# Side-chain replacements in an antibody Fv against an ATLF-like domain

Target, an ATLF-like domain-containing protein from Bacillota (possibly one domain of it): MNRILKIHPPILYSLVDKGGKIKLITTNITGDPLYSHLKGKTPRGWEGTNLTWDDIPGIGGQTVLVRIGYSNSGKGHSSHNLELHETAHAIDSYVFDDISQSYEFIKIKEKEKKNLFGDNTYFDYNEEYFAEIFTMYYLNESTYKQLKENAPESFQFIKSLPNRI

Starting Fv: VH: EVQLVESGPGLVKPSETLSLTCTVSRFYVTALDWTWIRQPPGKGLEWIGGIRNDGSTDYSSWAKSRVTISVDTSKNQFSLKLSSVTAADTAVYYCARLKRPRGQPPGYIYLWGQGTLVTVSS VL: DIQMTQSPSSLSASVGDRVTITCQSIKSVSIYGLGWYQQKPGKAPKLLIYEAKYLESGVPSRFSGSGSGTDFTLTISSLQPEDFATYYCAGTFGDTLIVTFGQGTKVEIK

Predicted structure:
């Protein structure tokens, strides 16, 4: 929760104004009534695995769910921080109207994605690249610097978001 | 500001094919999900079909035999073709953007084009 | 095909009135695929309520949505002159792109 409070306040205000919530859970996300319809279903990008939404420790819908104890990388996800990443999905969709799918953003991603994530095809998904660079911007000094140095247009894009509200 | 613009002939002869295009701005046509809706004069809204970002389609039951929705990535357009038209196909035709909530089943119609009237007449 | 039925098909009301429009389906509709749309004459529809209950940006707070399963409601708490329009519900079903509209409800000035 403290990491989410580092997000630029106008962005957080807009998310809350659109009914955004963040819920910490102790079980899997499909055990929550809001997402029980995802039981047994494979998330986009996980085809060819035996994993389903039942195995995923967070989701960035309008109510963001984050499983307690799964914040750090390697805890059932590959993000630098689960709660920031899933909150960023909600911000993308509800505050900025799927801005991760815009020309402007996709051109930046195509130019800079490899600099940050190499050949990791999960970040070929526009919204996943958005959520992860958003996470890097707000998480800590080390990730902020990595973003700024290795993906300067991505950095400037995230920095500009408060001006786009 | 404007994302969707319908274009095509306003008059189509019976038995011919109605052909409309929707030009998408600010978003690659392959990035999102799109749909076509129509409204006969004085009547309600009628869903025709849609196309996903991966190119797969769904059609209403009445449309399956006569309708094709497709994408032209080079022009950043998606299109509607309705074959063998009759006077009953006279309507305002809307292209629209679908929004799929993350982790959820199919979404809702988020943004509508302005609509274009197509009249089927001799 | 799945059908959505709106009630009433038309109504007359005065400015300040509370207006309630219902939408019913024979099959369960996911709240995440349930939208309410407003259409004024000669204009394209616009989204008012998404995911059954959330206001789209710029929509006045006098609009609200509720319901789940097969029964959904749009409420206008105090009708304003700009609210005289036709209202549609639309639902989606399963993992398809298929959208089903209600037949519409025309709200007219009394």
């Amino acid at each position: 929760m403290n990491r989410i409070l580092k997000i630029h306040p106008p962005i957080l205000y807009s998310l809350v104004d659109k009914g955004g919530k963040i819920k910490l859970i102790t079980t899997n996300i499909t055990g929550d009534p809001l997402y029980s319809h995802l039981k047994g279903k494979t998330p986009r990008g996980w085809e060819g695995t035996n994993l389903t939404w039942d195995d995923i420790p967070g989701i960035g819908g309008q109510t963001v769910l984050v499983r307690i104890g799964y914040s750090n990388s390697g805890k059932g996800h590959s993000s630098h921080n689960l709660e920031l990443h899933e909150t960023a999905h909600a911000i993308d969709s509800y505050v900025f109207d799927d801005i991760s799918q815009s020309y402007e953003f996709i051109k930046i991603k195509e130019k800079e994605k490899k600099n940050l994530f190499g050949d990791n095809t999960y970040f070929d998904y526009n919204e996943e690249y958005f959520a992860e660079i958003f996470t890097m911007y707000y998480l800590n000094e080390s990730t902020y610097k990595q973003l700024k140095e290795n993906a300067p247009e991505s950095f400037q894009f995230i920095k500009s978001l408060p001006n786009r509200i | 500001e404007v994302q969707l613009v319908e274009s095509g002939p306003g008059l189509v002869k019976p038995s011919e094919t109605l052909s409309l295009t929707c030009t998408v701005s600010r978003f690659y046509v392959t990035a999102l999900d799109w749909t076509w809706i129509r409204q006969p004069p004085g009547k309600g809204l009628e869903w025709i079909g849609g196309i996903r970002n991966d190119g797969s389609t769904d059609y209403s039951s009445w449309a399956k035999s006569r309708v094709t929705i497709s994408v032209d990535t080079s022009k950043n357009q998606f299109s509607l073709k309705l074959s063998s038209v009759t006077a009953a196909d006279t309507a305002v035709y809307y292209c629209a953007r679908l929004k799929r909530p993350r982790g959820q089943p199919p979404g809702y119609i988020y943004l509508w084009g302005q609509g274009t009237l197509v009249t089927v007449s001799s | 095909d799945i059908q959505m039925t709106q009630s009433p098909s038309s109504l007359s009301a005065s400015v300040g009135d509370r207006v309630t429009i219902t939408c019913q389906s024979i099959k369960s509709v996911s709240i995440y695929g349930l939208g309410w749309y407003q259409q004024k004459p000669g204009k394209a529809p616009k989204l008012l309520i998404y995911e059954a209950k959330y206001l789209e940006s710029g929509v006045p707070s006098r609009f609200s949505g509720s319901g789940s399963g097969t029964d959904f409601t749009l409420t206008i708490s105090s009708l304003q002159p700009e609210d005289f329009a036709t209202y549609y519900c639309a639902g989606t079903f399963g993992d398809t792109l298929i959208v089903t509209f209600g037949q519409g409800t025309k709200v007219e000035i009394k």

Numbering is sequential along each chain rather than by an antibody scheme. Binder residues carry the prefix VH or VL, and residues without a prefix belong to the target. All structures and outcomes here come from computation, not measurement.

The site combines helices and loops. At the start, CDR-H1 lies against Q101, S102, Y103 and I106. CDR-H3 runs from the acidic loop pair D97 and D98, past the helical S93 and H89, to Y35 and H37. VL reaches L34, Q62 and Y94.

## Design 1: VL Y50→F and VL E51→D

With VL Y50→F in the framework and VL E51→D in CDR-L2, the modelled interface improves over the starting design. Both old residues touch Y94, the tyrosine by packing and the glutamate by a hydrogen bond. Now VL F50 rests against K18, and the shorter VL D51 only grazes Q62.

Elsewhere, VL S57 gains a hydrogen bond to K18, VH Q104 gains one to the L34 backbone, and VL I31 meets L34. The benefit may come from this broader resettling, and neither replacement can claim it alone. Both enter the running best.

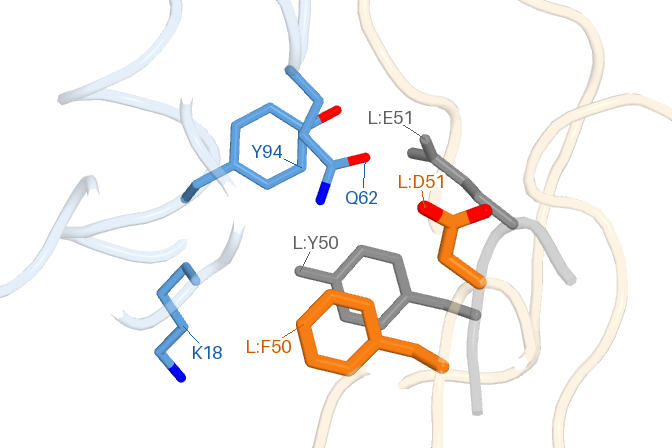
VL Y50→F and VL E51→D near K18, Q62 and Y94, with old side chains gray, new ones orange and target residues blue. The close-ups each come from a single predicted structure, whose polar contacts are dashed; the text follows the consensus of the predictions, so the two can differ.

## Design 2: VH A31→E and VH Y110→R

Combining VH A31→E in CDR-H1 with VH Y110→R in CDR-H3 is expected to enhance affinity. VH E31 lies against Q101, as the alanine does. VH R110 stays against D97 but trades the tyrosine's hydrogen bond for a salt bridge.

VH R97 also gains a salt bridge to D97, and VH K99 adds contacts with S93 and Y94, while VH P105 leaves H37. Positive charge plausibly suits this acidic loop, although the replacements are not separated. Both carry forward.

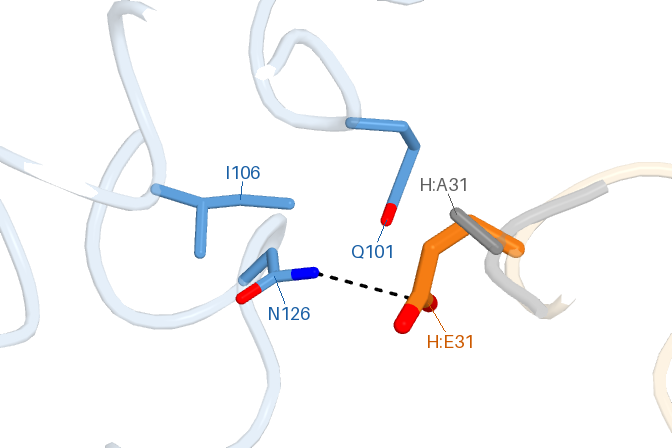
VH A31→E with target residues Q101, I106 and N126.

## Design 3: VH R97→S and VL F50→W

The pairing of VH R97→S in CDR-H3 and VL F50→W is predicted to be severely damaging. No reliable binding pose emerges, so new contacts cannot be read. Serine cannot make the arginine's salt bridges to D97 and D98, and tryptophan may be too bulky for the space beside K18. Either could be responsible, and the running best stands.

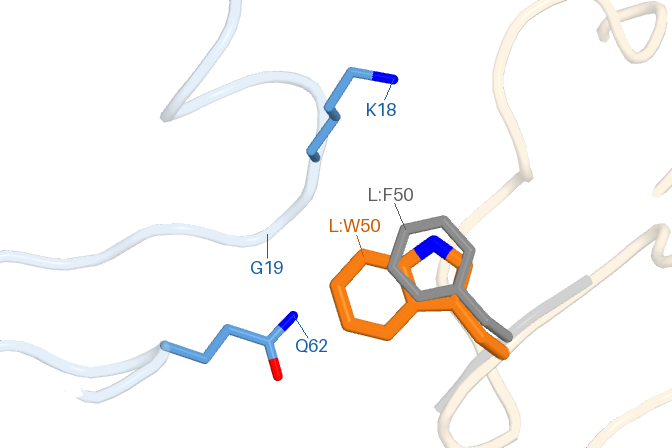
VL F50→W near K18, G19 and Q62, with the variant superimposed on the earlier design's pose.

## Design 4: VH G103→F and VL D51→E

VH G103→F in CDR-H3, together with VL D51→E, gives a better predicted binder. The glycine offers only a backbone hydrogen bond to H37. Phenylalanine keeps that bond and settles among Y35, L38, W53, I59, G60 and G61, a largely hydrophobic pocket well suited to an aromatic ring.

The restored VL E51 hydrogen-bonds to Q62 rather than its original partner, Y94. VH R102 moves away from the like-charged R44, bonds to the G60 backbone and meets S93. Filling the pocket is the likeliest source of the gain, but it is not tested alone. Both replacements are kept.

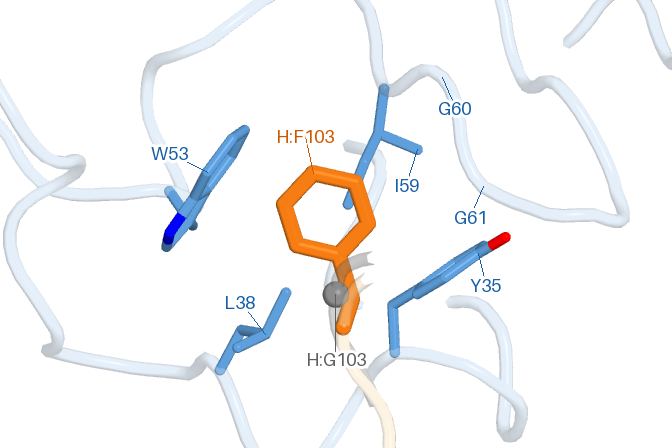
VH G103→F among Y35, L38, W53, I59, G60 and G61.

## Design 5: VH R102→S and VL Y32→W

With VH R102→S in CDR-H3 and VL Y32→W in CDR-L1, the design underperforms in silico. The arginine lies along H89 and S93, hydrogen-bonds to the G60 backbone and uses its own backbone to bond to Y94. Serine offers just a hydrogen bond to S93, and VH F103 loses L38.

VL W32 sits more firmly against L34 than the tyrosine does, apparently without making up for the losses. Neither replacement is retained.

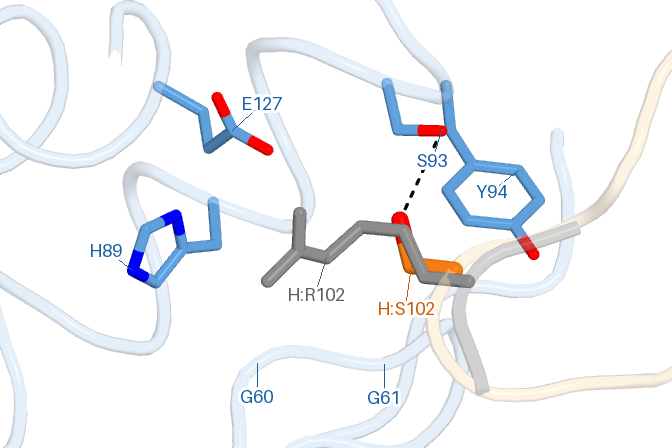
VH R102→S with G60, G61, H89, S93, Y94 and E127.

## Design 6: VH F27→Y and VL Y54→Q

Making VH F27→Y in CDR-H1 and VL Y54→Q in CDR-L2 is predicted to be tolerated, with no clear gain. VH Y27 keeps Q101 and S102, adds D98 and hydrogen-bonds to the D97 backbone. VL Q54 merely brushes K18 and G19, where the aromatic ring fits closely. The effects may cancel, or both may be small. The running best is unchanged.

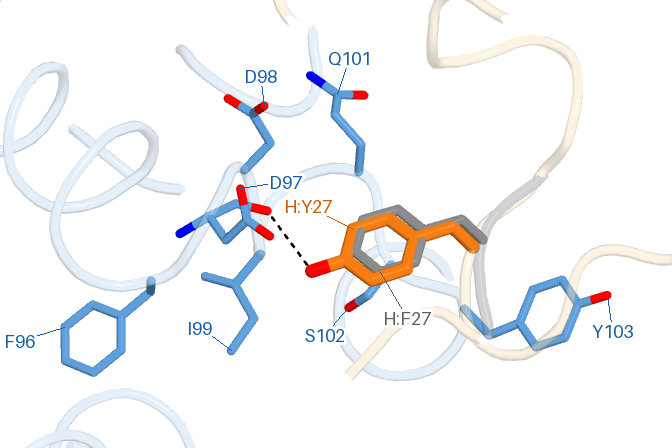
VH F27→Y beside F96, D97, D98, I99, Q101, S102 and Y103.

## Design 7: VH F27→L and VH R110→H

VH F27→L with VH R110→H leaves predicted affinity about level. Leucine covers Q101 and S102 as phenylalanine does, and VH Y28 gains a backbone hydrogen bond with Q101.

Histidine still touches D97, but the salt bridges to that residue from VH positions 97, 99 and 110 disappear. The contacts do not fully explain why this costs so little. The pair is not adopted.

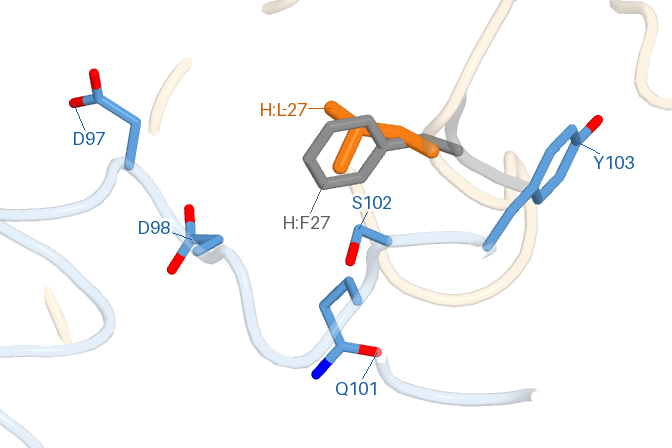
VH F27→L near D97, D98, Q101, S102 and Y103.

## Design 8: VH K99→N and VH R110→Y

The CDR-H3 replacements VH K99→N and VH R110→Y are expected to reduce affinity. The lysine bridges to D97 and D98 and hydrogen-bonds to both the side chain and backbone of S93. The short, neutral asparagine scarcely reaches D98.

VH Y110 returns to a hydrogen bond with D97, and VH R97 loses its bridge there. Since design 7 tolerates losing the D97 bridges, the lysine's links to S93 and D98 may be the costlier loss. Both replacements are dropped.

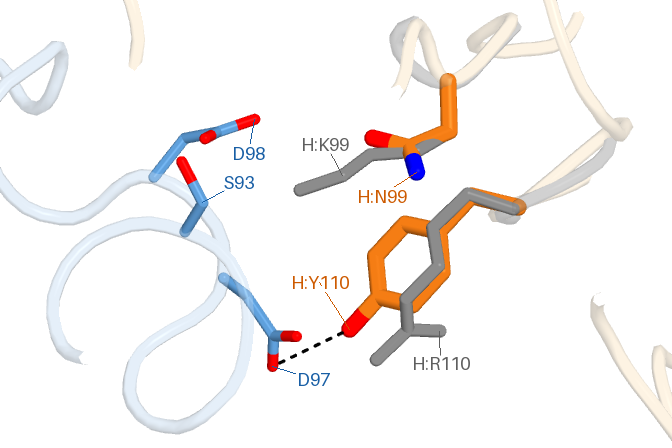
VH K99→N and VH R110→Y with S93, D97 and D98.

## Design 9: VH R97→K and VH R102→N

With VH R97→K and VH R102→N, the modelled interface deteriorates sharply. VH K97 preserves the salt bridges to D97 and D98. VH N102 keeps only its backbone bond to Y94, giving up G60, H89 and S93, while VH L32 picks up Q101.

The visible losses point to VH position 102, but they do not explain so large a drop, and the lysine may contribute. Both arginines stay in the running best.

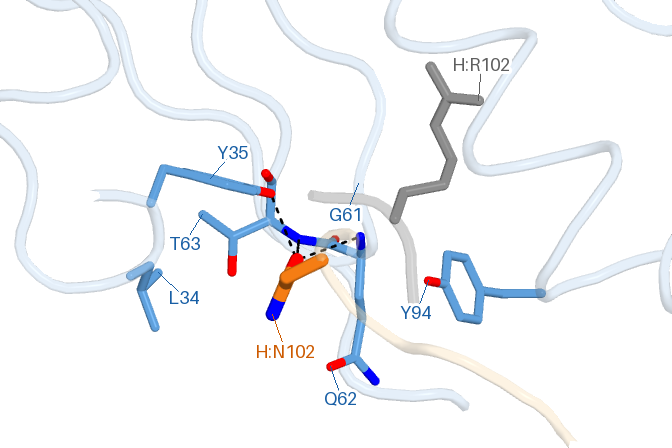
VH R102→N near L34, Y35, G61, Q62, T63 and Y94, with the old binder superimposed on the new pose.

## Design 10: VH R102→V

On its own, VH R102→V yields a poorer predicted binder. Valine touches G61 and Y94 and retains the backbone bond to Y94, but it neither bonds to G60 nor reaches H89 and S93. This isolates the arginine's value, which probably lies in its length and hydrogen-bonding tip. Valine is set aside.

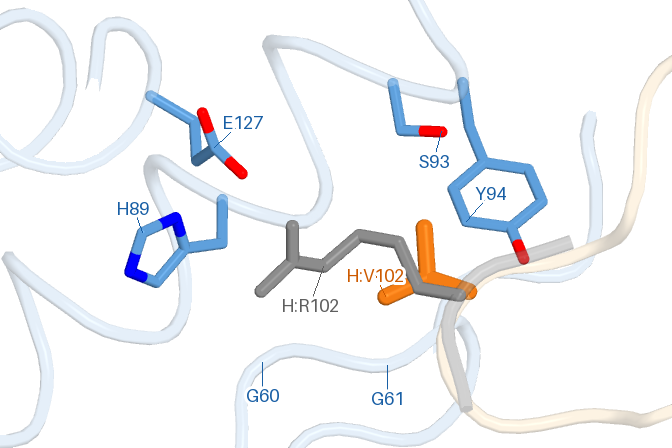
VH R102→V with G60, G61, H89, S93, Y94 and E127.

## Design 11: VH R102→T and VL Y54→F

The design carrying VH R102→T and VL Y54→F underperforms the running best in silico. Threonine only skims G60, G61, S93 and Y94, and VH F103 again loses L38, although VH E31 gains I106.

VL F54 preserves the tyrosine's contacts with K18 and G19, so the shortened VH side chain is the more likely cause. Neither replacement goes forward.

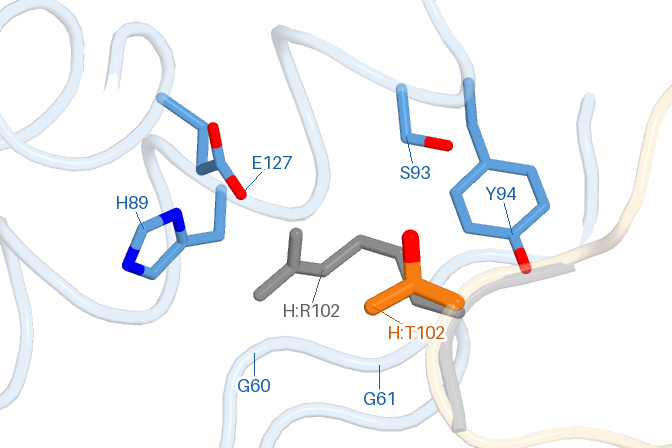
VH R102→T with G60, G61, H89, S93, Y94 and E127.

## Design 12: VH Y28→I and VH K99→S

VH Y28→I in CDR-H1, alongside VH K99→S, is predicted to be damaging. Isoleucine retains the tyrosine's contacts with Y103 and I106 and adds a backbone hydrogen bond with Q101. Serine holds no lasting contact with the target.

VH F27 also slips off S102 and VH R110 loosens against D97, despite new packing by VH N76 and VH P101. Losing the lysine's polar network is the simplest explanation. The running best remains.

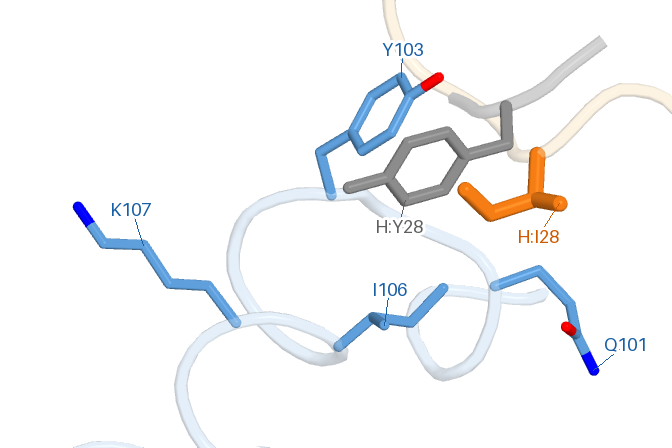
VH Y28→I near Q101, Y103, I106 and K107.

## Design 13: VH P101→M

The single CDR-H3 replacement VH P101→M is predicted to be advantageous. Proline hardly reaches Y94, whereas the longer, flexible methionine lies against it, a good chemical match for an aromatic residue. VH K99 also regains contact with Y94, and VH L32 meets D98. Better coverage of Y94 probably explains the gain, though relaxing the proline's backbone constraint may help. VH M101 joins the running best.

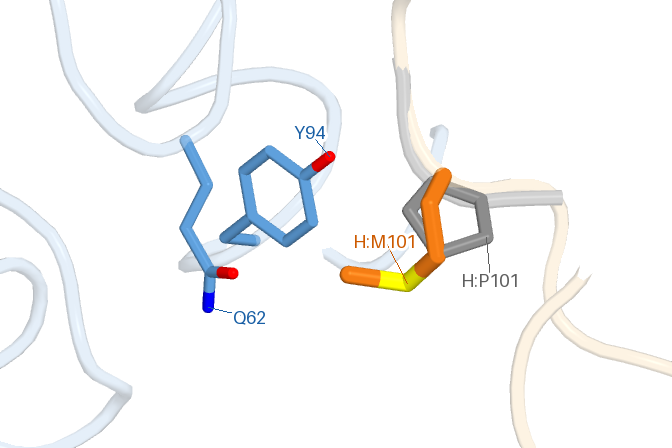
VH P101→M with Q62 and Y94.

## Design 14: VH R110→K

With VH R110→K alone, the design performs about the same in silico. Lysine keeps the charge but loses the salt bridge, making only marginal contact with D97. That bridge therefore seems dispensable, consistent with design 7. The arginine is retained.

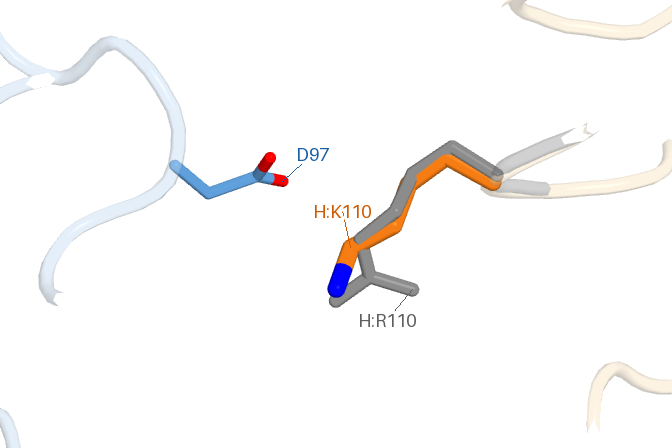
VH R110→K beside D97.

## Design 15: VH Y28→L and VH K99→M

Together, VH Y28→L and VH K99→M are expected to reduce affinity greatly. Leucine maintains contact with Y103 and I106. Methionine approaches lysine in length but lacks its charged amine, so the S93 hydrogen bonds and the salt bridges to D97 and D98 vanish, along with the Y94 contact.

A nonpolar side chain beside the aspartates is a plausible cause, though the leucine may share the cost. Neither replacement is kept.

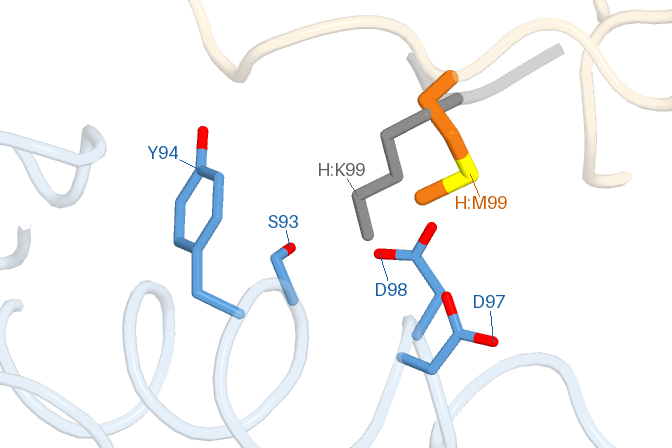
VH K99→M with S93, Y94, D97 and D98.

## The resulting Fv

The best design overall is design 13: VH: EVQLVESGPGLVKPSETLSLTCTVSRFYVTELDWTWIRQPPGKGLEWIGGIRNDGSTDYSSWAKSRVTISVDTSKNQFSLKLSSVTAADTAVYYCARLKRMRFQPPGYIRLWGQGTLVTVSS VL: DIQMTQSPSSLSASVGDRVTITCQSIKSVSIYGLGWYQQKPGKAPKLLIFEAKYLESGVPSRFSGSGSGTDFTLTISSLQPEDFATYYCAGTFGDTLIVTFGQGTKVEIK

It differs from the start by VH A31→E, VH P101→M, VH G103→F, VH Y110→R and VL Y50→F, with VL E51 restored. It is a far better predicted binder than the starting Fv, and its interface is modelled with confidence.

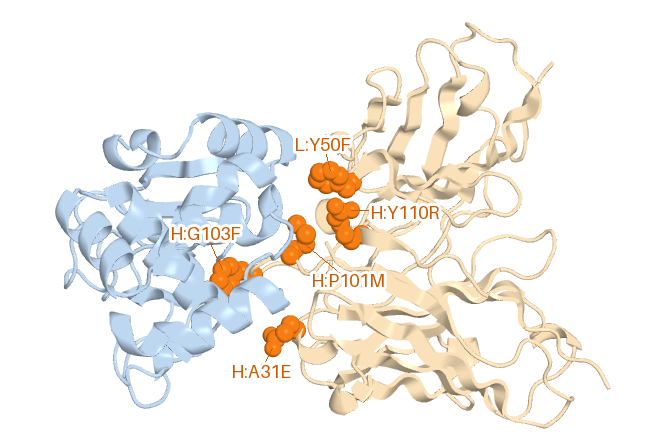
The whole final complex, with the target pale blue, the binder pale orange and side chains that differ from the start as orange spheres.

## What this target wants

The predictions favor an interface carried by CDR-H3, with methionine at VH 101 against Y94 and a long, hydrogen-bonding arginine at VH 102 reaching G60, H89 and S93. Changes made in pairs also support phenylalanine at VH 103 in the pocket around L38 and W53, and lysine at VH 99 linking S93 to D97 and D98. Arginine is the safest choice at VH 97, although it is never replaced alone.

The edges appear more permissive. VH 27 accepts aromatic or aliphatic side chains against Q101 and S102, and VH 110 accepts arginine, lysine or histidine. The favored design keeps VH Y28 against Y103 and I106, VL F50 and VL Y54 against K18, and VL E51 bonded to Q62.

The predictions argue against short side chains at VH 102, neutral ones at VH 99, and the combination of VH R97→S with VL F50→W.